Interviewer: The target is an acylphosphatase-like domain-containing protein from Bacillariophyta.

Target sequence: MGHASAFLVTPRSSTSPPTTSGNTALFLASTDHGDDDFVAKRIIVKGDVQGGYYRSCVLNEAGRFRRLVGTMSPPDDTDTAEIYVEGNSKMVEGFVRWCKRSKVGMSQVVGVEEVRDEEPTGLYDDFYCKTH

Starting minibinder sequence: PSEEERLREVLQYLLAYLRGEVNDPDEVRKRAIEYVGIMKDEDSKEIVRSLSNEELKEFAKYIIFIAKGNPGLLKLLEQ

A model of the two together, with the target as the first chain:
């Protein structure tokens, strides 16, 4: 049941005129982004994933480099971690490829156990590692 | 030139940039693009092209951070 608290400030009314053309609704619908442009994935990584080095790489690869949003599970004493990302589908795919690769000079062995598609929440504005 | 020699040149240039010994953002971007072409993929090159100069500096710091954590790359910094 809805809450009847009266302290919510009503938004100021917008005076933007409505668009009344019959083709405007189709145009707006056809110009909306496709669902594959903004996607979410949950990635289970395994290996040397708890150290600050790997976690700093994840922050840079997801957040700074690809501008994805989401979170990484807190460090613990297992050899797995969970990474959740939302963002542009091409950038998410590139991040998954990064998670799967070993490359020249990598000192840790890290692999991907699972990648799951999820519905994006739209609730993140940054990428961060949880502390607990 | 080998990938190792190309990476050495990239890493040495980025380190000089971060030390303030050179200051050429266009050359930094060129070297970062070469790094990602070797170490990542072609899609990553376009990402580097889109970075601001401030973001590019942070990316250069990240590249050096990676190199310090990887023995194969660390030896290239120690020339």
């Amino acid at each position: 049941m809805g809450h009847a608290s009266a302290f919510l400030v009503t938004p100021r009314s917008s005076t933007s005129p409505p668009t009344t053309s019959g083709n405007t609704a189709l145009f707006l619908a056809s110009t909306d982004h496709g669902d594959d442009d903004f996607v979410a994935k949950r990635i289970i990584v395994k290996g040397d994933v708890q150290g600050g080095y790997y976690r700093s790489c994840v922050l840079n690869e997801a957040g700074r480099f690809r501008r994805l949003v989401g979170t990484m599970s807190p460090p613990d004493d297992t050899d797995t971690a969970e990474i959740y990302v939302e963002g542009n589908s091409k950038m998410v795919e590139g991040f998954v490829r990064w998670c799967k690769r070993s490359k020249v000079g990598m000192s840790q062995v890290v692999g991907v156990e699972e990648v799951r598609d999820e519905e994006p929440t739209g609730l993140y504005d940054d990428f961060y590692c949880k502390t607990h | 030139p080998s990938e190792e020699e190309r990476l050495r040149e990239v890493l040495q240039y980025l380190l000089a940039y971060l030390r303030g010994e050179v200051n050429d953002p266009d050359e930094v971007r060129k070297r970062a693009i070469e790094y990602v072409g070797i170490m990542k993929d072609e899609d990553s090159k376009e990402i580097v092209r889109s970075l601001s100069n401030e973001e590019l500096k942070e990316f250069a710091k990240y590249i050096i951070f990676i190199a310090k954590g990887n023995p194969g790359l660390l030896k290239l910094l120690e020339q």

Designer: Every structure and effect described here is a computed prediction, with no experiment to confirm it.

Interviewer: Binder Phe65, in helix 4, rests against the target's Tyr53 and Ser56. Does F65V hurt or help predicted binding?

Designer: It hurts. Valine makes no lasting contact, probably because it is too short to replace the ring. The binder shifts, gaining bonds to target Arg66 but losing those to Glu61 and Arg64. The starting design remains the template.

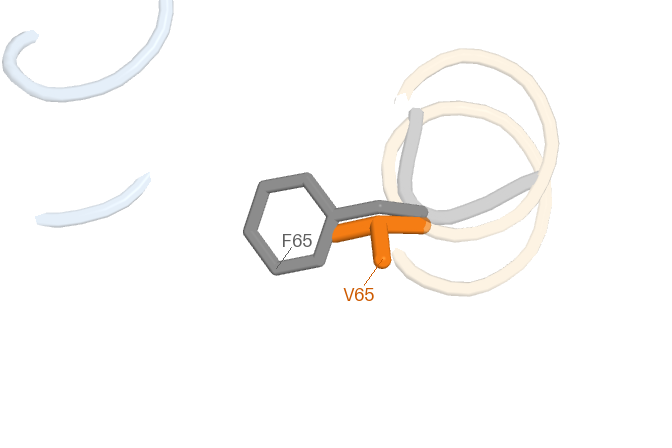
F65V, with no target residue near enough to draw; close-ups show old side chains in gray, new ones in orange and target residues in blue. Here and below, any dashes link polar atoms that lie close in one sampled model; some don't hold up in repeat predictions, and the text doesn't count them.

Interviewer: Binder Glu46, in helix 3, has no stable target contact. What consequence does E46K have?

Designer: Predicted binding weakens. The lysine sits near target Lys90, so repulsion between positive charges is a likely cause. Binder Tyr62 also loses touch with target Cys57.

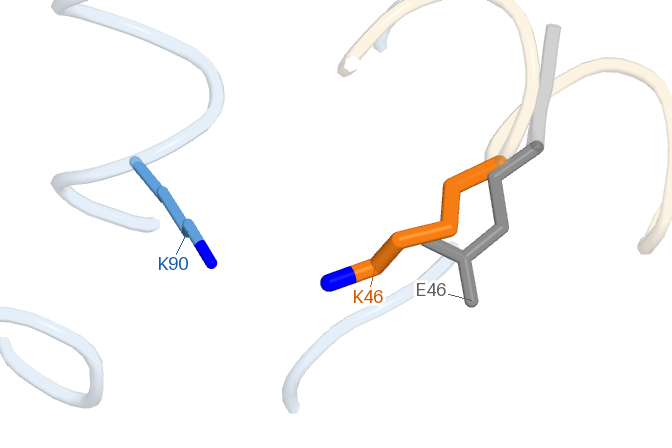
E46K beside target Lys90.

Interviewer: Binder Ile66, in helix 4, hydrogen-bonds through its backbone to target Tyr53. How does I66M affect the bound state?

Designer: The modelled complex is destabilised. Methionine keeps that bond and reaches target Cys57, but the binder moves and its Glu58 loses a salt bridge to target Arg64. The added contact may not repay that disturbance.

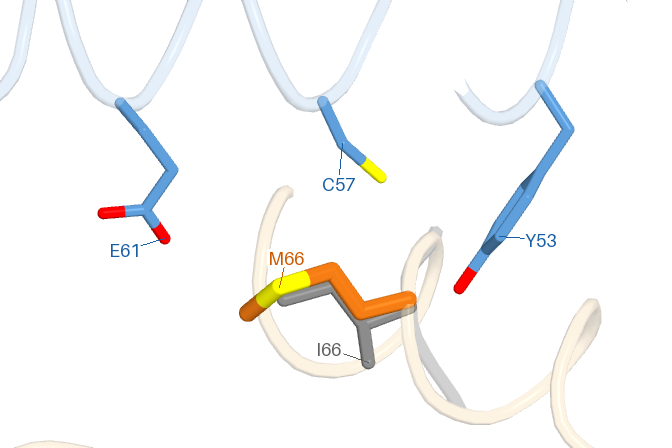
I66M with target Tyr53, Cys57 and Glu61.

Interviewer: Binder Asp43, in helix 3, forms salt bridges with target Lys90 and Arg97. Is the D43K variant stronger or weaker than the template?

Designer: Much weaker, by prediction, and it cannot be placed reliably on the target. Reversing the charge presumably turns attraction to this positive patch into repulsion.

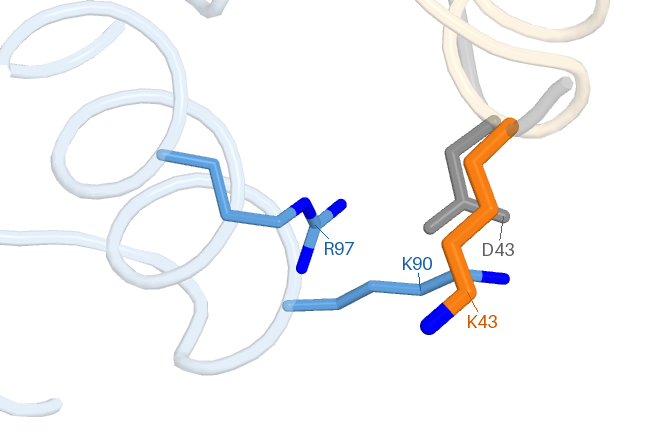
D43K overlaid on the template's pose, with target Lys90 and Arg97.

Interviewer: Binder Asp41, in the loop before helix 3, also pairs with target Arg97. Does D41S help or hurt?

Designer: It hurts predicted binding badly, leaving the binder's position uncertain. Serine is small and polar but uncharged, so it probably cannot hold the arginine as a carboxylate does.

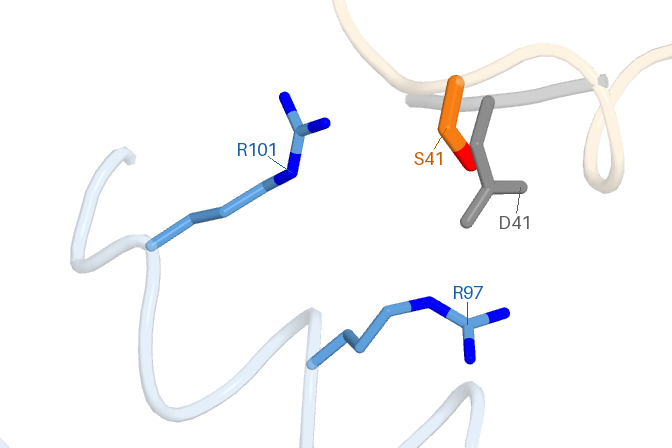
D41S with target Arg97 and Arg101.

Interviewer: What follows from D43T, at the binder aspartate that pairs with target Lys90 and Arg97?

Designer: Binding is expected to become far weaker. Threonine only grazes Arg97, and the salt bridges are gone. Since threonine is neutral, losing the negative charge seems costly even without added repulsion.

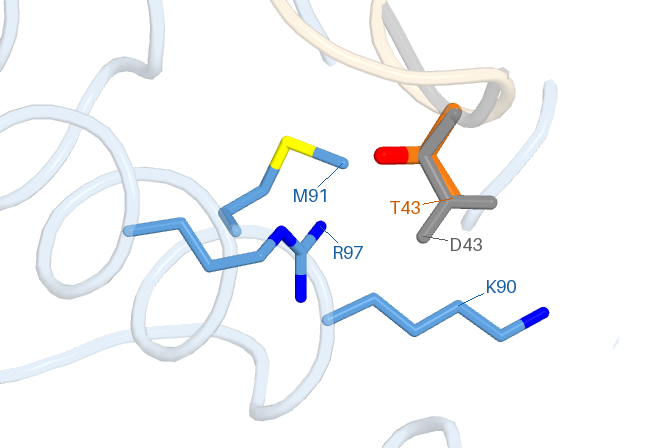
D43T with target Lys90, Met91 and Arg97.

Interviewer: Binder Val36, in helix 2, just brushes the target's Phe65. What does V36P do to the bound state?

Designer: It stabilises it in the prediction, and this design becomes the template. Proline has no lasting target contact, but the surrounding interface rearranges. Binder Asp41 now pairs with target Arg101, while binder Asp43 and Ile47 engage target Arg66. Binder Lys40 loses its salt bridge to target Glu61, and binder Ser44 and Val48 leave target Phe65. Proline restricts the backbone, so it may work by repositioning the loop and helix that follow.

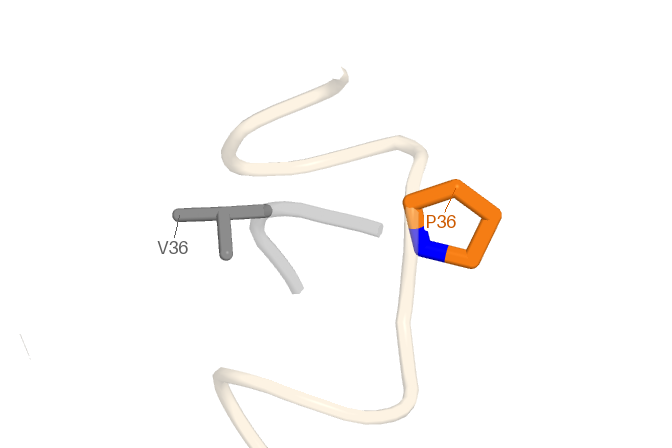
V36P, with no target residue near enough to draw.

Interviewer: In binder helix 4, Glu55 pairs with target Arg67, and Phe65 lies against target Tyr53 and Ser56. Binder Tyr62 contacts target Cys57, Asn60, Glu61 and Phe65, hydrogen-bonding to Glu61. Is a design with E55Q, Y62H and F65I stronger or weaker?

Designer: Far weaker in the prediction, with no dependable placement. Losing the large aromatic side chains is a plausible cause, but the replacements come together, so none can be blamed individually.

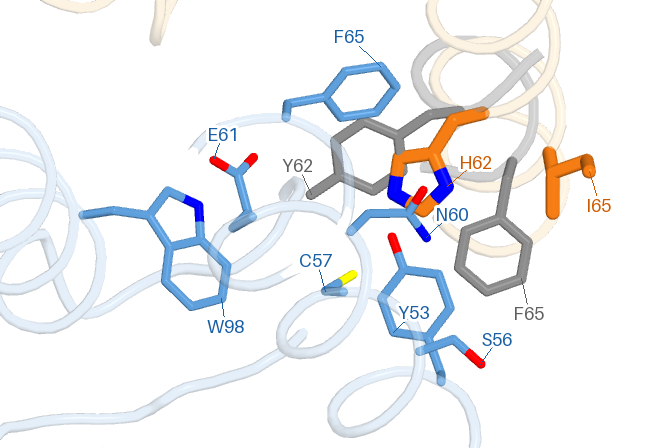
Y62H and F65I overlaid on the template's pose, with target residues including Tyr53, Ser56, Glu61 and Phe65.

Interviewer: Binder Asp41 pairs with target Arg101. Binder Ile47, in helix 3, touches target Phe65, Arg66 and Met91, and binder Phe59, in helix 4, also meets target Phe65. Do D41N, I47V and F59L together hurt or help?

Designer: They hurt predicted binding greatly, and no trustworthy arrangement emerges. The design removes a charge and shrinks hydrophobic side chains at once, so either could be responsible.

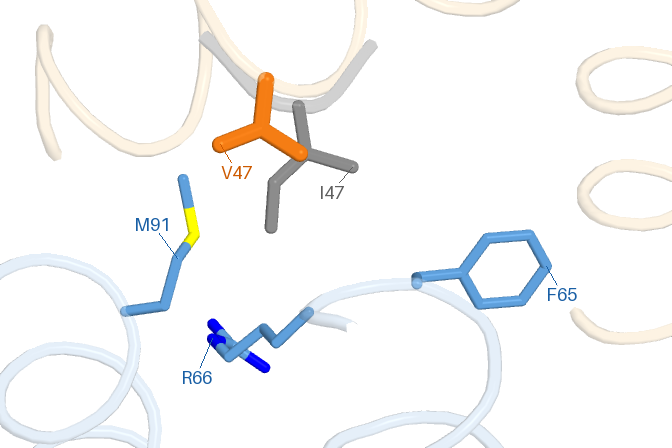
I47V overlaid on the template's pose, with target Phe65, Arg66 and Met91.

Interviewer: Binder Leu73, in helix 5, makes no consistent target contact. What consequence does L73N have?

Designer: Essentially none for predicted binding. Asparagine does not engage the target either, which probably explains the tolerance. The template keeps leucine.

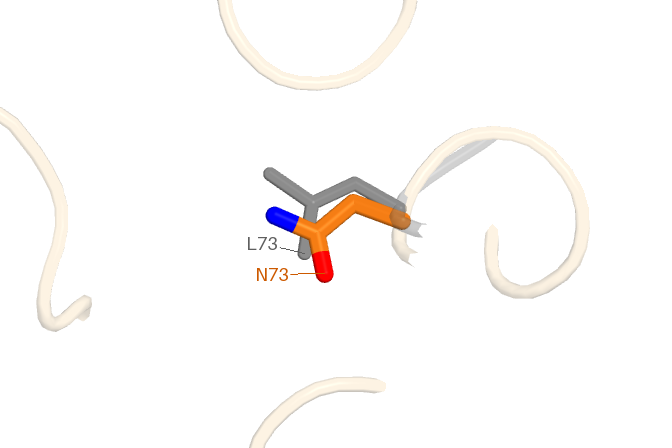
L73N, with no target residue near enough to draw.

Interviewer: Binder Gly69, at the end of helix 4, lightly touches target Tyr53 and Ser107. How would you characterise G69M's impact on the bound state?

Designer: It is predicted to be destabilising. Methionine settles against Tyr53, and binder Asn70 gains a hydrogen bond to the backbone of target Met106. However, binder Ile66 loses its backbone bond to Tyr53. Glycine may leave the room that this close approach needs.

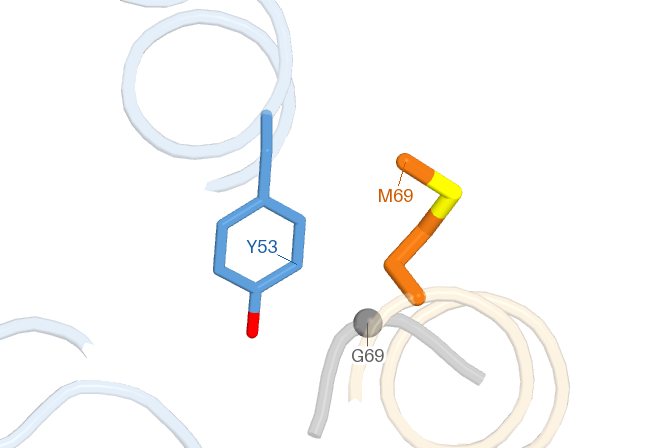
G69M beside target Tyr53.

Interviewer: Binder Phe59 leans on target Phe65. Is the F59K variant a stronger or weaker binder?

Designer: Stronger, as computed, so F59K joins V36P in the template. Lysine still lies against the target's ring, as its long hydrocarbon stem allows. Binder Asp41 fits more closely against target Arg101, while binder Asp43 loses target Arg66 and binder Ile47 loses target Met91. These contacts do not clearly explain the gain, but position 59 evidently need not be aromatic.

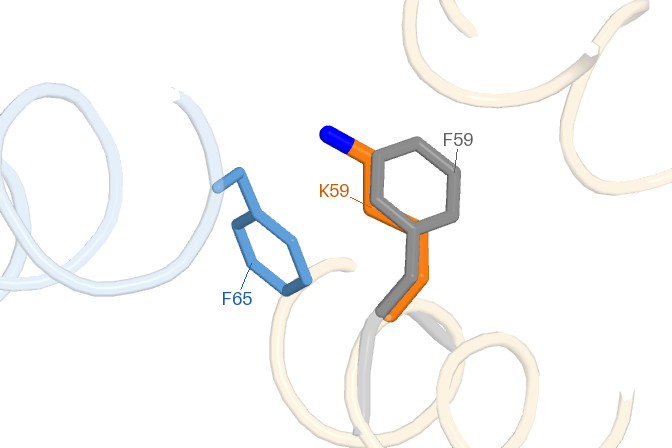
F59K beside target Phe65.

Interviewer: Binder Gly72, in helix 5, has no regular contact with the target. Does G72K help or hurt?

Designer: It hurts predicted binding severely. The lysine makes no regular contact either, so the contacts leave this drop unexplained.

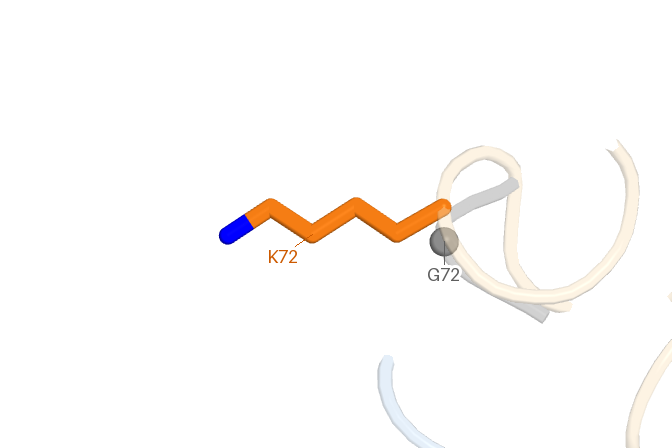
G72K, with no target residue near enough to draw.

Interviewer: Binder Glu55 has its salt bridge with target Arg67. What does E55G do to binding?

Designer: Predicted binding is about unchanged. Glycine gives up the bridge and only skims target Phe65, suggesting that this charge pair contributes little.

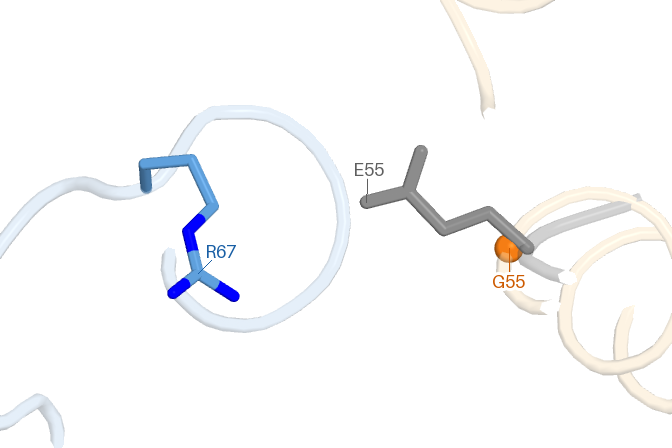
E55G beside target Arg67.

Interviewer: And how does E55D, shortening that same partner of target Arg67, affect the bound state?

Designer: Its modelled stability is much the same. Aspartate preserves the salt bridge, but the position seems indifferent to whether one forms. The template keeps glutamate.

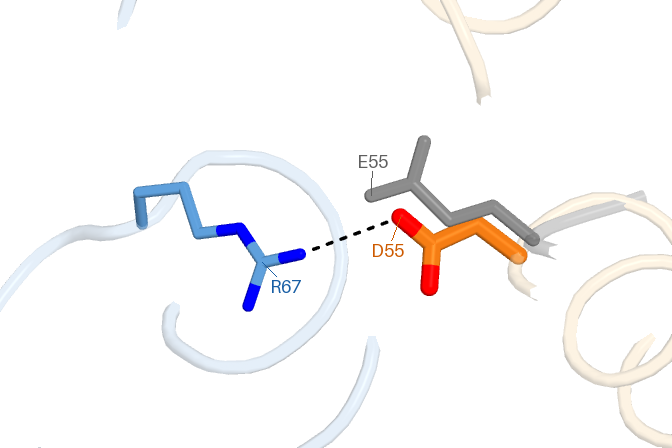
E55D beside target Arg67.

Interviewer: In the current template, binder Asp43 pairs with target Arg97. Is the D43N variant stronger or weaker?

Designer: It is predicted to be far weaker, with no well-defined position on the target. Asparagine has nearly the shape of aspartate without its charge. Taken with lysine and threonine, it points to negative charge as what matters here.

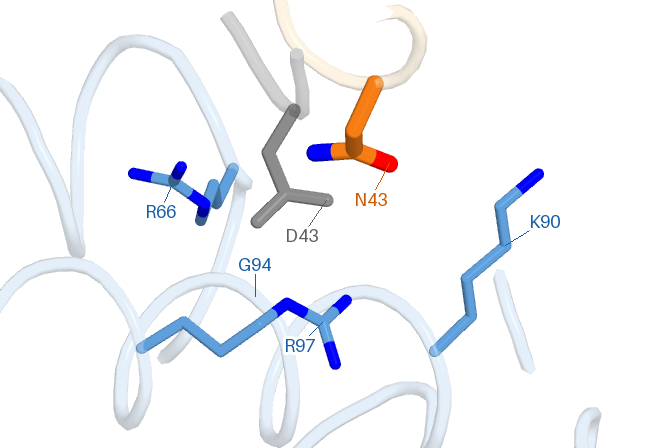
D43N overlaid on the template's pose, with target Arg66, Lys90, Gly94 and Arg97.

Interviewer: Binder Asp41 pairs with target Arg101, binder Lys59 touches target Phe65, and binder Tyr62 spans target Cys57, Asn60, Glu61 and Phe65. Do D41E, K59F and Y62S together hurt or help?

Designer: They do great harm to predicted binding, and the placement becomes unreliable. Serine cannot cover tyrosine's broad footprint, but the design also lengthens the acid and undoes an earlier gain, so the causes cannot be separated.

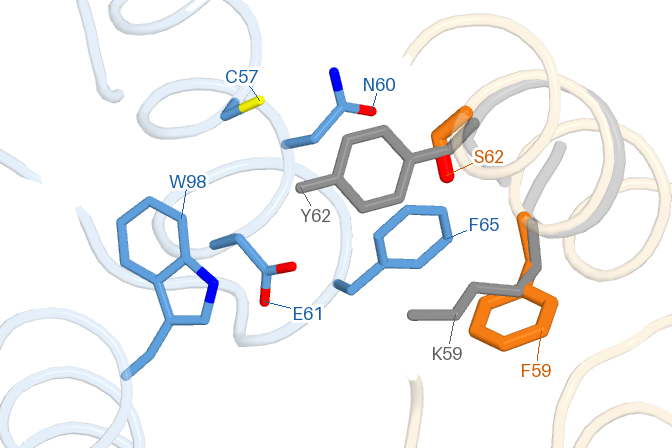
Y62S and K59F overlaid on the template's pose, with target residues including Cys57, Asn60, Glu61 and Phe65.

Interviewer: Binder Leu51, in the loop before helix 4, sits against target Phe65. Binder Arg31 in helix 2 and Glu54 in helix 4 have no lasting target contacts. What is the consequence of R31M, L51F and E54K?

Designer: Expected binding becomes much weaker, without a credible bound arrangement. Phenylalanine might crowd target Phe65, or the new lysine might be repelled by target Arg67, but no replacement is isolated.

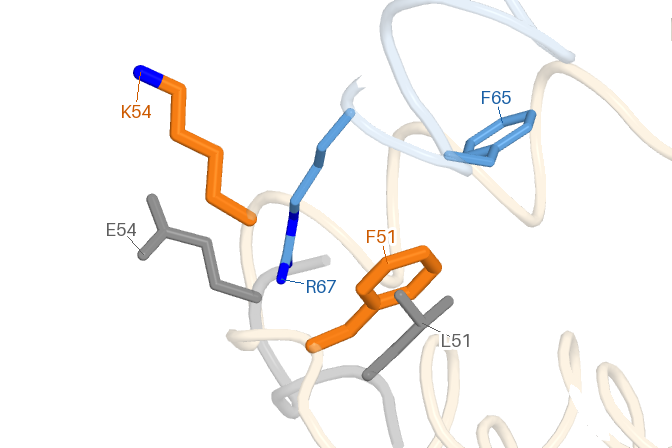
L51F and E54K with target Phe65 and Arg67.

Interviewer: Binder Asn70, in the loop after helix 4, touches target Gly105 and Met106 and hydrogen-bonds to Tyr53 and Ser107. Binder Glu4, in helix 1, and Gly72 have no stable target contacts. How do E4L, N70D and G72K affect the bound state?

Designer: They are predicted to stabilise it, and all are carried forward. Binder Leu4 and Lys72 both lie against target Met106. Binder Asp70 loses the bond to target Tyr53 but keeps its packing, and hydrogen-bonds to Ser107 and the backbones of Met106 and Ser107. Enclosing the methionine while gripping its loop may explain the gain. No single replacement earns the credit, and since G72K alone is very unfavorable, its effect appears to depend on its companions.

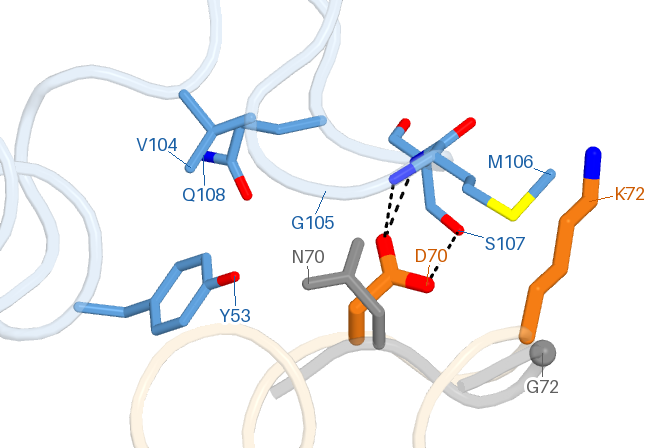
N70D and G72K with target residues including Tyr53, Gly105, Met106 and Ser107.

Interviewer: Which design is best overall?

Designer: That one, carrying E4L, V36P, F59K, N70D and G72K. It is predicted to bind far better than the starting design, with a confidently modelled interface.

Its sequence is: PSELERLREVLQYLLAYLRGEVNDPDEVRKRAIEYPGIMKDEDSKEIVRSLSNEELKEKAKYIIFIAKGDPKLLKLLEQ

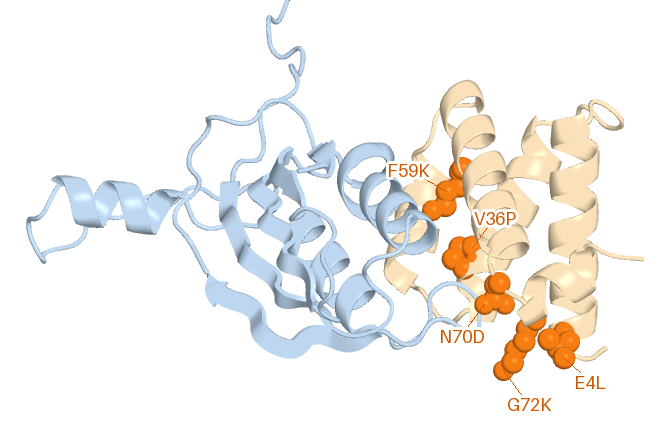
The whole final complex, with the target in pale blue, the binder in pale orange and side chains that differ from the start as orange spheres.

Interviewer: What does this target want from a binder?

Designer: The predictions favor aspartates at binder positions 41 and 43, facing target Arg101 and Arg97. They favor an aromatic ring at binder position 65, against target Tyr53 and Ser56, and binder Tyr62 beside target Glu61, though that tyrosine is only ever replaced in combination. Binder Leu51 and Lys59 cover target Phe65, and binder Glu58 pairs with target Arg64. Proline at binder position 36 seems to help indirectly. Around target Met106, the favored combination is hydrocarbon packing from binder Leu4, Lys72 and Leu73, with Asp70 accepting hydrogen bonds from the target's loop.

They disfavor removing the charge at binder position 41 or 43, placing lysine near target Lys90, shrinking binder Phe65 to valine, putting methionine at binder position 66 or 69, and introducing Lys72 alone. Binder position 55 is tolerant, so a salt bridge need not be important simply because it is there.